# Designing a minibinder for the strands of a Bacillales protein

A glutamate stands out on one strand of the target, a cytosolic protein from Bacillales, offering a negative charge between a loop histidine and a patch of nonpolar side chains. The starting binder is a helical miniprotein of 64 residues.

Target sequence: MAKLKGVFKRFSQECETADKHQEKELETRYYKVSFDKVYDEVKRYFSGDGYEISSESKDHGEIMITRTKSPKMFLIATVVSTRPMHTALDLKASTDQMVVGGAYPKLKEEISACYQALAKEMREAEK

Starting binder sequence: SREVFEALKRDLEEIARDAAARGLTGSELWILAREYRSGLKSPEGQKIAFEASLEVVAEYEAAQ

Predicted starting complex, target first:
């Protein structure tokens, strides 16, 4: 049953993070920095080659991104101040393109790559 | 398109009227708007609804 569930997940066209997630790589990340710092670092990462920021609102802590390389992806970053110098980042990635072998591994890879890059710039915190 | 934008904005304005009746903040309305957008089937629809959400929430906060 768990193996079959994992096989069907492989073909999911979306992947998102959560505080309670079966996959550790997809757990919400928290940082010991201000909301502004996290928001700016996320925006800097997605201003790099291969991404376009489609829409954003700093007031609402939300950034919409298009990944322009194949497979094209739509990403949403949500930044939330939980307490002073304690800021959460959630990510969601999706695609409307069919990926041979399933899209989920590539969507997860994109989320993981973002978290790994940001870990070099900001000190992670406990929930 | 403008027709899609106006249709999505009308849906969001209905959500905003409910939020006002419930006494919700602009931040709480934004959360409801995000829930609405997550139910849309296409990334393009979600982008258009995001822009409509900006207008609806701004109008809501200005009226507070």
């Amino acid at each position: 049953m768990a193996k079959l569930k994992g096989v069907f997940k492989r073909f999911s066209q979306e992947c998102e993070t959560a505080d309670k997630h079966q996959e550790k790589e997809l757990e919400t990340r928290y940082y010991k920095v201000s909301f502004d710092k996290v928001y700016d670092e996320v925006k800097r990462y997605f201003s790099g080659d291969g991404y376009e920021i489609s829409s954003e609102s700093k007031d609402h802590g939300e950034i919409m991104i298009t990944r322009t390389k194949s497979p094209k992806m739509f990403l949403i970053a949500t930044v939330v101040s939980t307490r002073p110098m304690h800021t959460a980042l959630d990510l969601k990635a999706s695609t409307d393109q069919m990926v041979v072998g399933g899209a989920y591994p590539k969507l997860k890879e994109e989320i993981s790559a973002c978290y790994q890059a940001l870990a070099k710039e900001m000190r992670e915190a406990e929930k | 398109s403008r027709e899609v934008f106006e249709a999505l904005k009308r849906d969001l304005e209905e959500i905003a009227r409910d939020a006002a009746a419930r006494g919700l903040t602009g931040s709480e309305l934004w959360i409801l708007a995000r829930e609405y957008r997550s139910g849309l089937k296409s990334p393009e629809g979600q982008k258009i609804a995001f822009e409509a959400s900006l207008e609806v929430v701004a109008e809501y906060e200005a009226a507070q």

That glutamate is the target's Glu62. In the starting complex it forms salt bridges with Arg34 and Arg37 and a hydrogen bond with Trp30, all on the binder's second helix. The binder's third helix lies across the strands, reaching from target Phe74 to Ser55 and Glu56.

All structures and binding outcomes here are computed predictions, not laboratory measurements. Each design is made from, and compared with, the best one so far, called the current lead. Edited residues always belong to the binder.

## The second helix and the scaffold around it

What happens when design 1 changes glutamate 14 to proline, at a first-helix position with no lasting target contact?

Prediction: The edit is expected to enhance affinity, and this design becomes the current lead. Pro14 makes no lasting contact either, so the interface does not explain the gain.

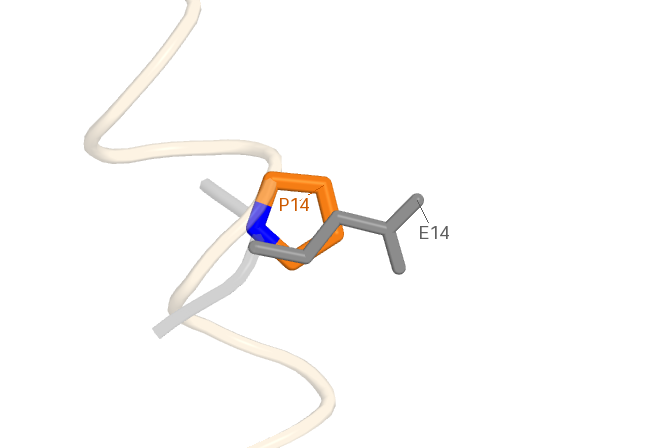
Glutamate 14 to proline, with the old side chain gray and the new one orange; target residues, blue in close-ups, are too distant to appear here. Here and below, any dashes link polar atoms that lie close in one sampled model; the discussion ignores those that don't recur across predictions.

Binder Trp30 rests against target His60 and Glu62 and hydrogen bonds to the latter. How does design 2, tryptophan 30 to tyrosine, fare?

Prediction: Predicted affinity decreases sharply, and the current lead stays. Tyr30 keeps the His60 contact and a hydrogen bond to Glu62, but no longer lies against that glutamate, and binder Arg34 loses its salt bridge. The larger indole ring may help hold Glu62 where the arginine can reach it.

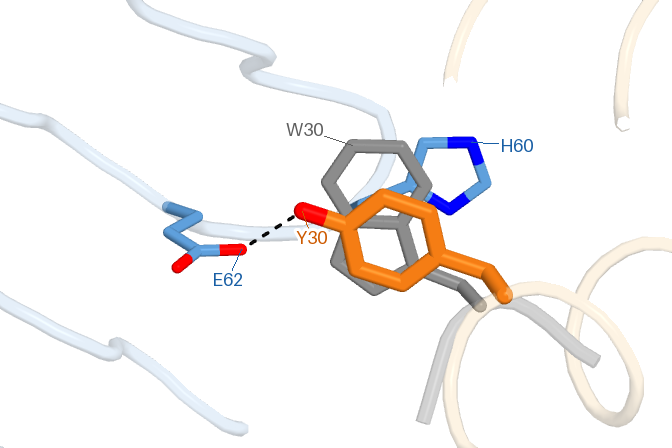
Tryptophan 30 to tyrosine, beside target His60 and Glu62.

Design 3 changes phenylalanine 5 to tyrosine and glutamate 13 to alanine. Neither first-helix residue steadily touches the target, so what follows?

Prediction: Predicted affinity is essentially unchanged, and neither edit is kept. The new side chains also stay clear of the target, consistent with the neutral result.

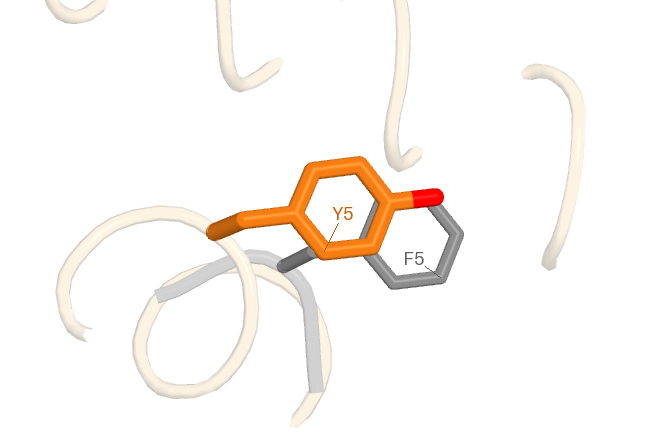
Phenylalanine 5 to tyrosine, with no target residue near enough to draw.

Binder Arg37 pairs its charge with target Glu62. What does arginine 37 to proline do in design 4?

Prediction: It is predicted to diminish binding greatly and is dropped. The binder can no longer be placed reliably on the target. Proline removes the positive charge and lacks the backbone NH that a helix uses for hydrogen bonding, so a lost salt bridge, a distorted helix or both could be responsible.

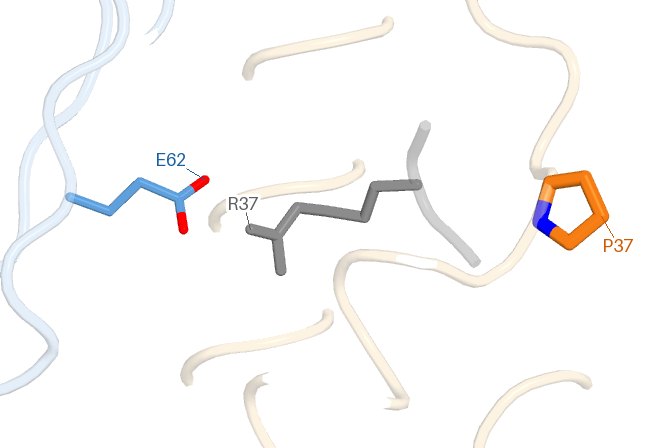
Arginine 37 to proline, overlaid on the earlier design's pose near target Glu62.

## The third helix across the strands

Design 5 combines tryptophan 30 to threonine, proline 43 to tryptophan, glutamine 46 to isoleucine and glutamate 51 to glutamine. In the current lead, Trp30 meets target His60 and Glu62, Pro43 sits on Phe74, Gln46 grazes Met64 and Ile76, and Glu51 hydrogen bonds to Ser55. What is the combined effect?

Prediction: A large decrease in affinity is expected, and the edits are discarded. The modelled arrangement is too uncertain to show new contacts. Losing the indole is a plausible cause, given design 2, but the other edits may contribute.

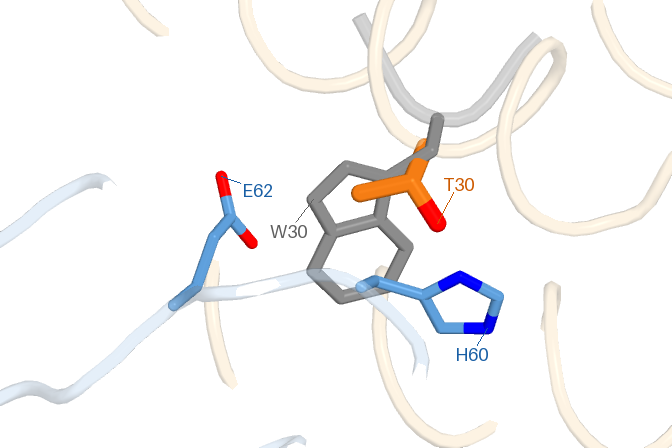
Tryptophan 30 to threonine, with target His60 and Glu62.

Binder Phe50 nestles among target Ser55, Glu56, Ser57, Glu62 and Met64, while binder Val57 just reaches His60. How does design 6 respond to phenylalanine 50 to tyrosine plus valine 57 to leucine?

Prediction: The pair is expected to reduce affinity severely, leaving the current lead in place. No dependable binding geometry emerges. The added hydroxyl may lack room or a hydrogen-bond partner, although the larger leucine cannot be ruled out.

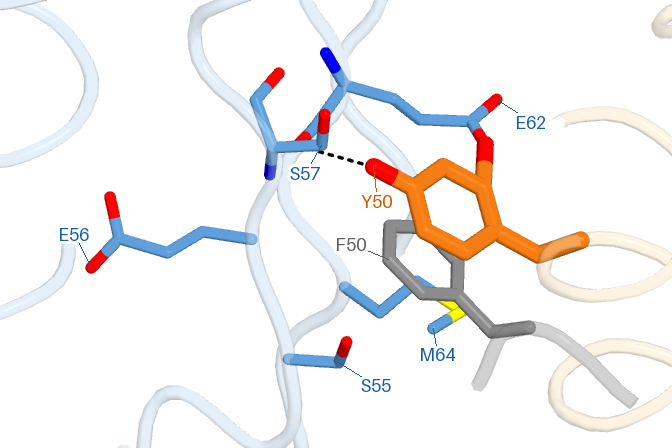
Phenylalanine 50 to tyrosine, among target Ser55, Glu56, Ser57, Glu62 and Met64.

Design 7 changes aspartate 11 to proline, serine 27 to asparagine, lysine 47 to leucine and glutamate 51 to asparagine. Asp11 and Ser27 have no steady partners, Lys47 leans on target Ser54, and Glu51 hydrogen bonds to target Ser55. Which way does the prediction move?

Prediction: Predicted affinity increases, and all four edits pass into the current lead. Leu47 keeps the Ser54 contact and adds target Met64, while Asn51 preserves the bond to Ser55. Asn27 brushes target His60, and Pro11 stays off the interface. Placing a nonpolar leucine beside methionine is a likely benefit, though no edit is tested alone.

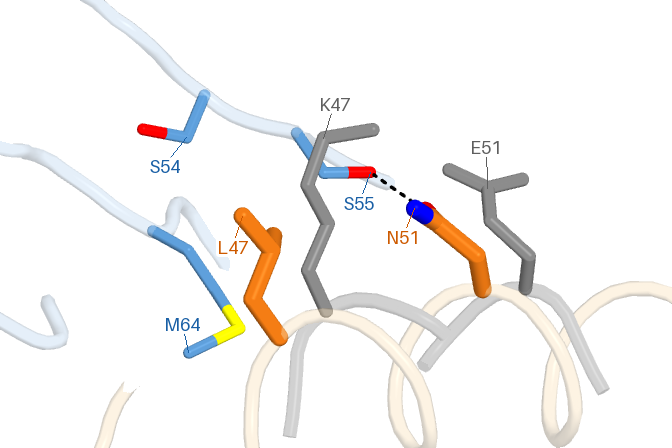
Lysine 47 to leucine and glutamate 51 to asparagine, with target Ser54, Ser55 and Met64.

Binder Pro43 now contacts target Phe74, Leu47 meets Ser54 and Met64, Phe50 covers Ser55, Glu56, Glu62 and Met64, and Asn51 bonds to Ser55. What comes of design 8, with proline 43 to methionine, leucine 47 to valine, phenylalanine 50 to threonine and asparagine 51 to alanine?

Prediction: These edits are predicted to diminish binding drastically, and none is retained. The binder's position becomes uncertain. Smaller residues at 47 and 50 probably give up nonpolar contact, and alanine cannot make a side-chain hydrogen bond, so several losses may add together.

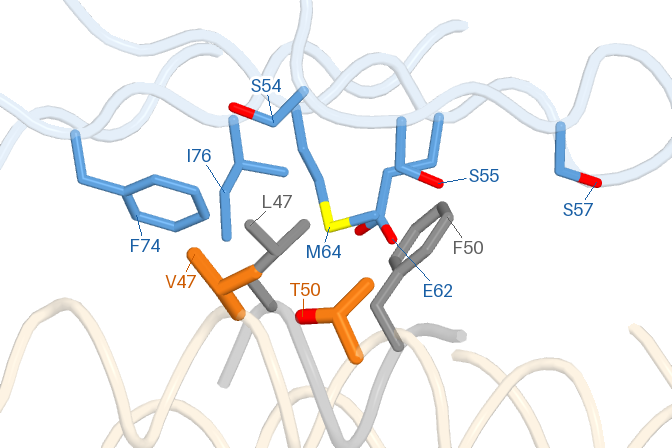
Phenylalanine 50 to threonine and leucine 47 to valine, near target residues including Ser54, Ser55, Glu62 and Met64.

Design 9 pairs leucine 47 to isoleucine with leucine 54 to tyrosine. Binder Leu47 lies against target Ser54 and Met64, and binder Leu54 skims target Ser55, Glu56 and Ser57. What is expected?

Prediction: Modelled affinity decreases steeply, so both leucines stay. Without a trustworthy placement, the cause is open. Isoleucine branches closer to the backbone and may fit the helix less well, or tyrosine may crowd the edge of the site.

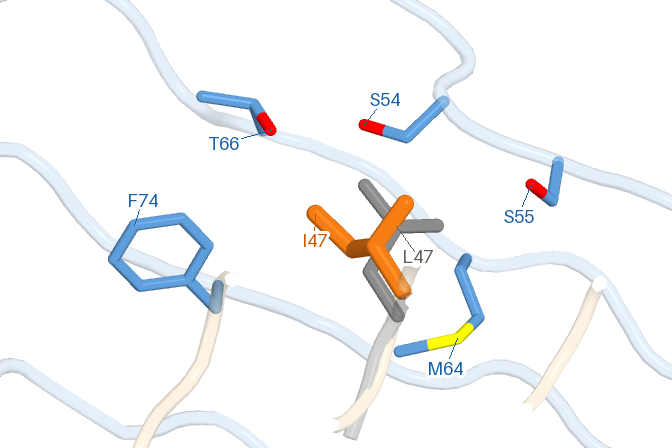
Leucine 47 to isoleucine, with target Ser54, Ser55, Met64, Thr66 and Phe74.

## The aromatic contacts and the rim

Binder Trp30 and Phe50 both touch target Glu62, with the former also on His60 and the latter on Ser55, Glu56 and Met64. What if design 10 changes tryptophan 30 to tyrosine and phenylalanine 50 to asparagine?

Prediction: The combination is expected to reduce affinity greatly and is set aside. No clear docking arrangement is found. Tyr30 is already unfavorable alone, and a small polar asparagine probably cannot replace the broad surface of a phenyl ring.

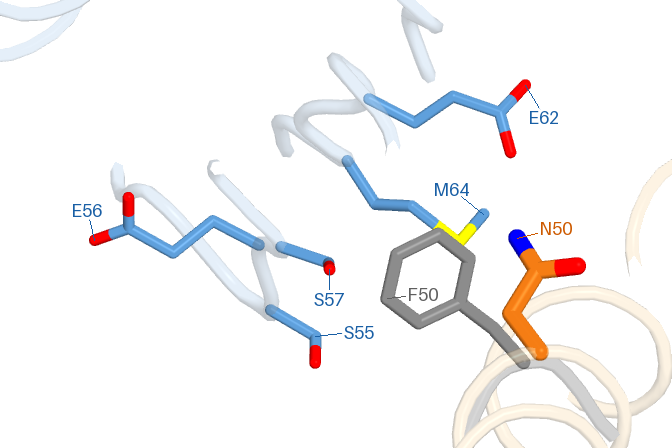
Phenylalanine 50 to asparagine, superimposed on the earlier pose with target Ser55, Glu56, Ser57, Glu62 and Met64.

Design 11 carries glycine 26 to tyrosine, proline 43 to isoleucine, glutamate 44 to aspartate and leucine 54 to aspartate. Pro43 rests on target Phe74, while the others make glancing contacts: Gly26 with His60, Glu44 with Phe74, and Leu54 with Ser55 through Ser57. How does it compare?

Prediction: Predicted affinity decreases by a wide margin, and the current lead is unchanged. The complex is too poorly defined for contacts to explain why, and no single edit can be blamed.

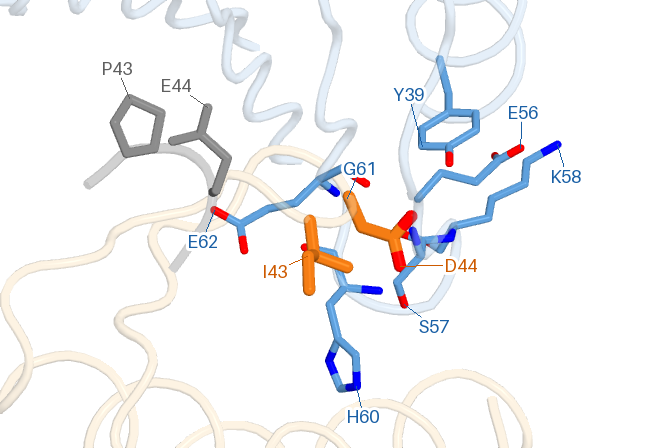
Proline 43 to isoleucine and glutamate 44 to aspartate, overlaid on the earlier pose, with target residues including Tyr39, Glu56, His60 and Glu62.

## The surface around target Met64 and Phe74

Binder Ala33 has no steady target contact, and Leu47 touches target Ser54 and Met64. What results from alanine 33 to methionine and leucine 47 to phenylalanine in design 12?

Prediction: Together they are predicted to boost binding, and both join the current lead. Phe47 retains Ser54 and Met64 and extends to target Ile65, Phe74 and Ile76. Its ring appears to cover nonpolar surface that leucine leaves unused. Met33 makes no lasting contact, though it could help indirectly.

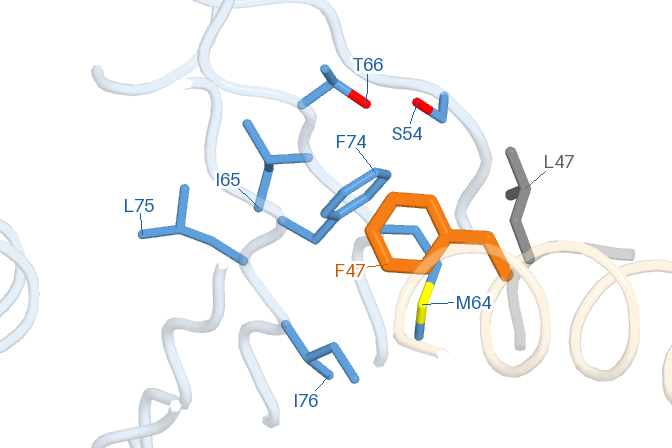
Leucine 47 to phenylalanine, near target residues including Ser54, Met64, Ile65, Phe74 and Ile76.

Design 13 changes proline 43 to arginine and valine 57 to histidine. With Pro43 lying on target Phe74 and Val57 only grazing target His60, what is the effect?

Prediction: A large decrease in affinity is predicted, and neither edit survives. Yet Arg43 touches target Phe74 and Ser94 and forms a salt bridge with target Glu14, while His57 settles against His60. These added contacts do not explain the loss. Perhaps the rigid proline helps shape the start of the third helix.

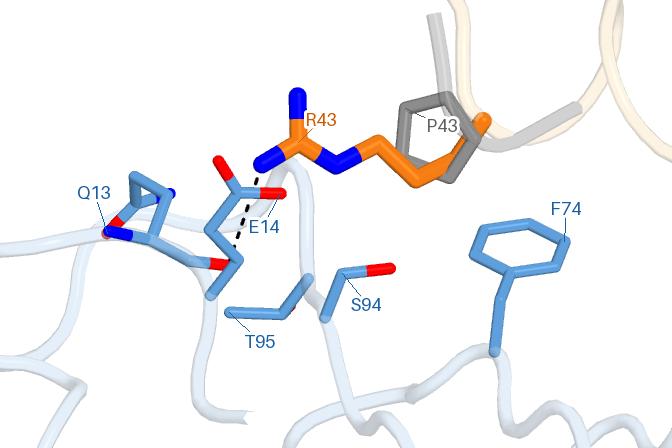
Proline 43 to arginine, with target Gln13, Glu14, Phe74, Ser94 and Thr95.

Binder Trp30 engages target His60 and Glu62, and Phe47 spans Ser54, Met64, Ile65, Phe74 and Ile76. How does design 14 do with tryptophan 30 to glutamine and phenylalanine 47 to tryptophan?

Prediction: The edits are expected to reduce affinity sharply and are not carried forward. The binder has no well-defined placement. Removing Trp30 could be enough to explain this, so the fit of tryptophan at 47 remains unresolved.

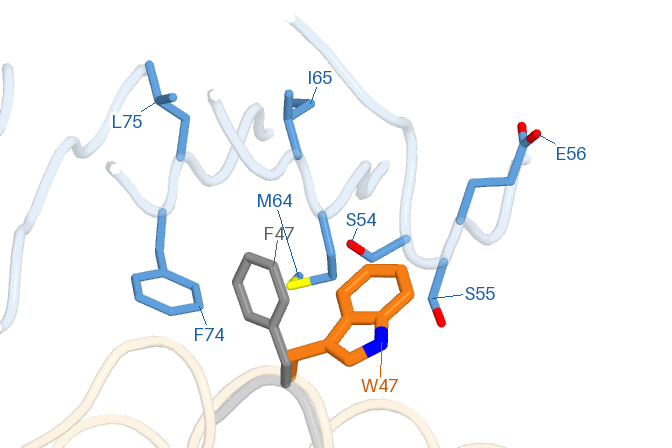
Phenylalanine 47 to tryptophan, placed on the earlier pose near target residues including Ser54, Met64, Ile65 and Phe74.

What about design 15, with phenylalanine 47 to tyrosine and valine 57 to alanine, where Phe47 covers target Ser54 and the nonpolar patch and Val57 brushes target His60?

Prediction: Computed affinity decreases greatly, and the current lead stands. Tyr47 touches Ser54 and hydrogen bonds to its backbone, but loses Met64, Ile65, Phe74 and Ile76. Ala57 still brushes His60, while binder Arg34 no longer lies against Glu62. The hydroxyl may draw the ring away from the patch, although the alanine's share is unknown.

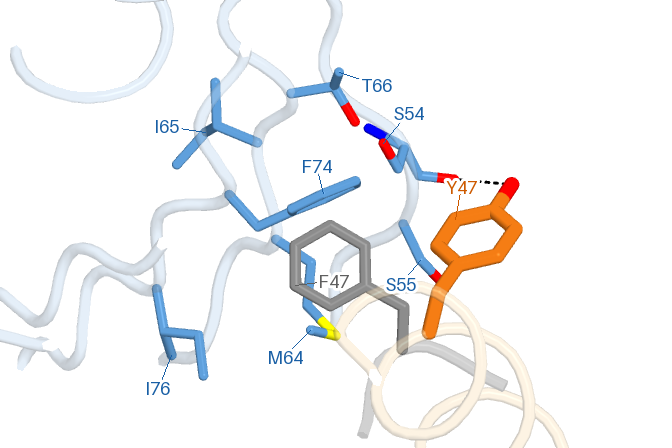
Phenylalanine 47 to tyrosine, with target residues including Ser54, Met64, Phe74 and Ile76.

Design 16 makes only the edit phenylalanine 47 to valine, replacing the ring that spans target Ser54 and the same patch. What changes?

Prediction: Valine is predicted to diminish binding, so Phe47 stays. Val47 reaches target Ser54, Met64 and Phe74 but not Ile65 or Ile76, and binder Glu44 loses its contact with Phe74. This isolated comparison suggests that reach matters here as well as nonpolar character.

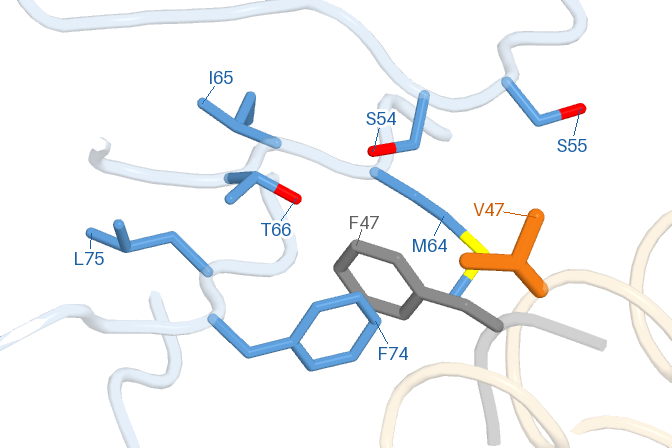
Phenylalanine 47 to valine, near target residues including Ser54, Met64, Ile65 and Phe74.

Binder Trp30 sits against target His60 and Glu62, while Gln46 lightly touches target Ile76 and Lys92. What do tryptophan 30 to lysine and glutamine 46 to tyrosine bring in design 17?

Prediction: Expected affinity decreases severely, and both edits are dropped. No reliable complex is obtained. Lysine could in principle pair with Glu62, but its flexible chain probably cannot stand in for a flat indole. Tyr46 may also contribute.

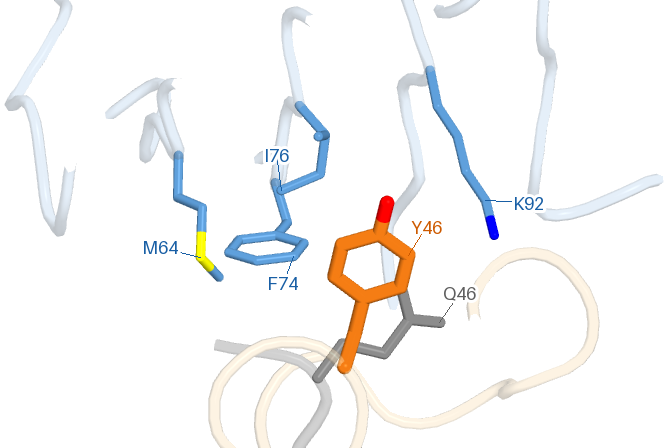
Glutamine 46 to tyrosine, with target Met64, Phe74, Ile76 and Lys92.

## The whole interface

Design 12 is the best overall, with predicted affinity far above that of the start. It carries aspartate 11 to proline, glutamate 14 to proline, serine 27 to asparagine, alanine 33 to methionine, lysine 47 to phenylalanine and glutamate 51 to asparagine.

Its sequence: SREVFEALKRPLEPIARDAAARGLTGNELWILMREYRSGLKSPEGQFIAFNASLEVVAEYEAAQ

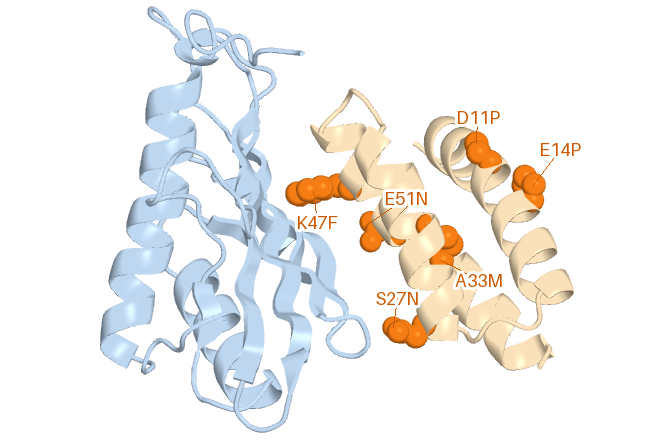
The final complex, with the target pale blue, the binder pale orange and side chains that differ from the start shown as orange spheres.

Around target Glu62, the predictions favor tryptophan at binder position 30, which combines a hydrogen bond with broad contact extending to His60, and positively charged arginines at 34 and 37. On the third helix they favor phenylalanine at 47, covering target Met64, Ile65, Phe74 and Ile76. They also favor keeping Phe50 against Met64 and Glu62, Pro43 and Glu44 beside Phe74, and a hydrogen-bonding residue such as Asn51 facing Ser55, though these positions are only edited alongside others.

The clearest things to avoid, according to the predictions, are a smaller ring at 30, proline at 37 and a short side chain at 47. Combined edits also caution against adding a hydroxyl to Phe47 or Phe50, shrinking Phe50 or replacing Pro43, even when the replacement makes new polar contacts.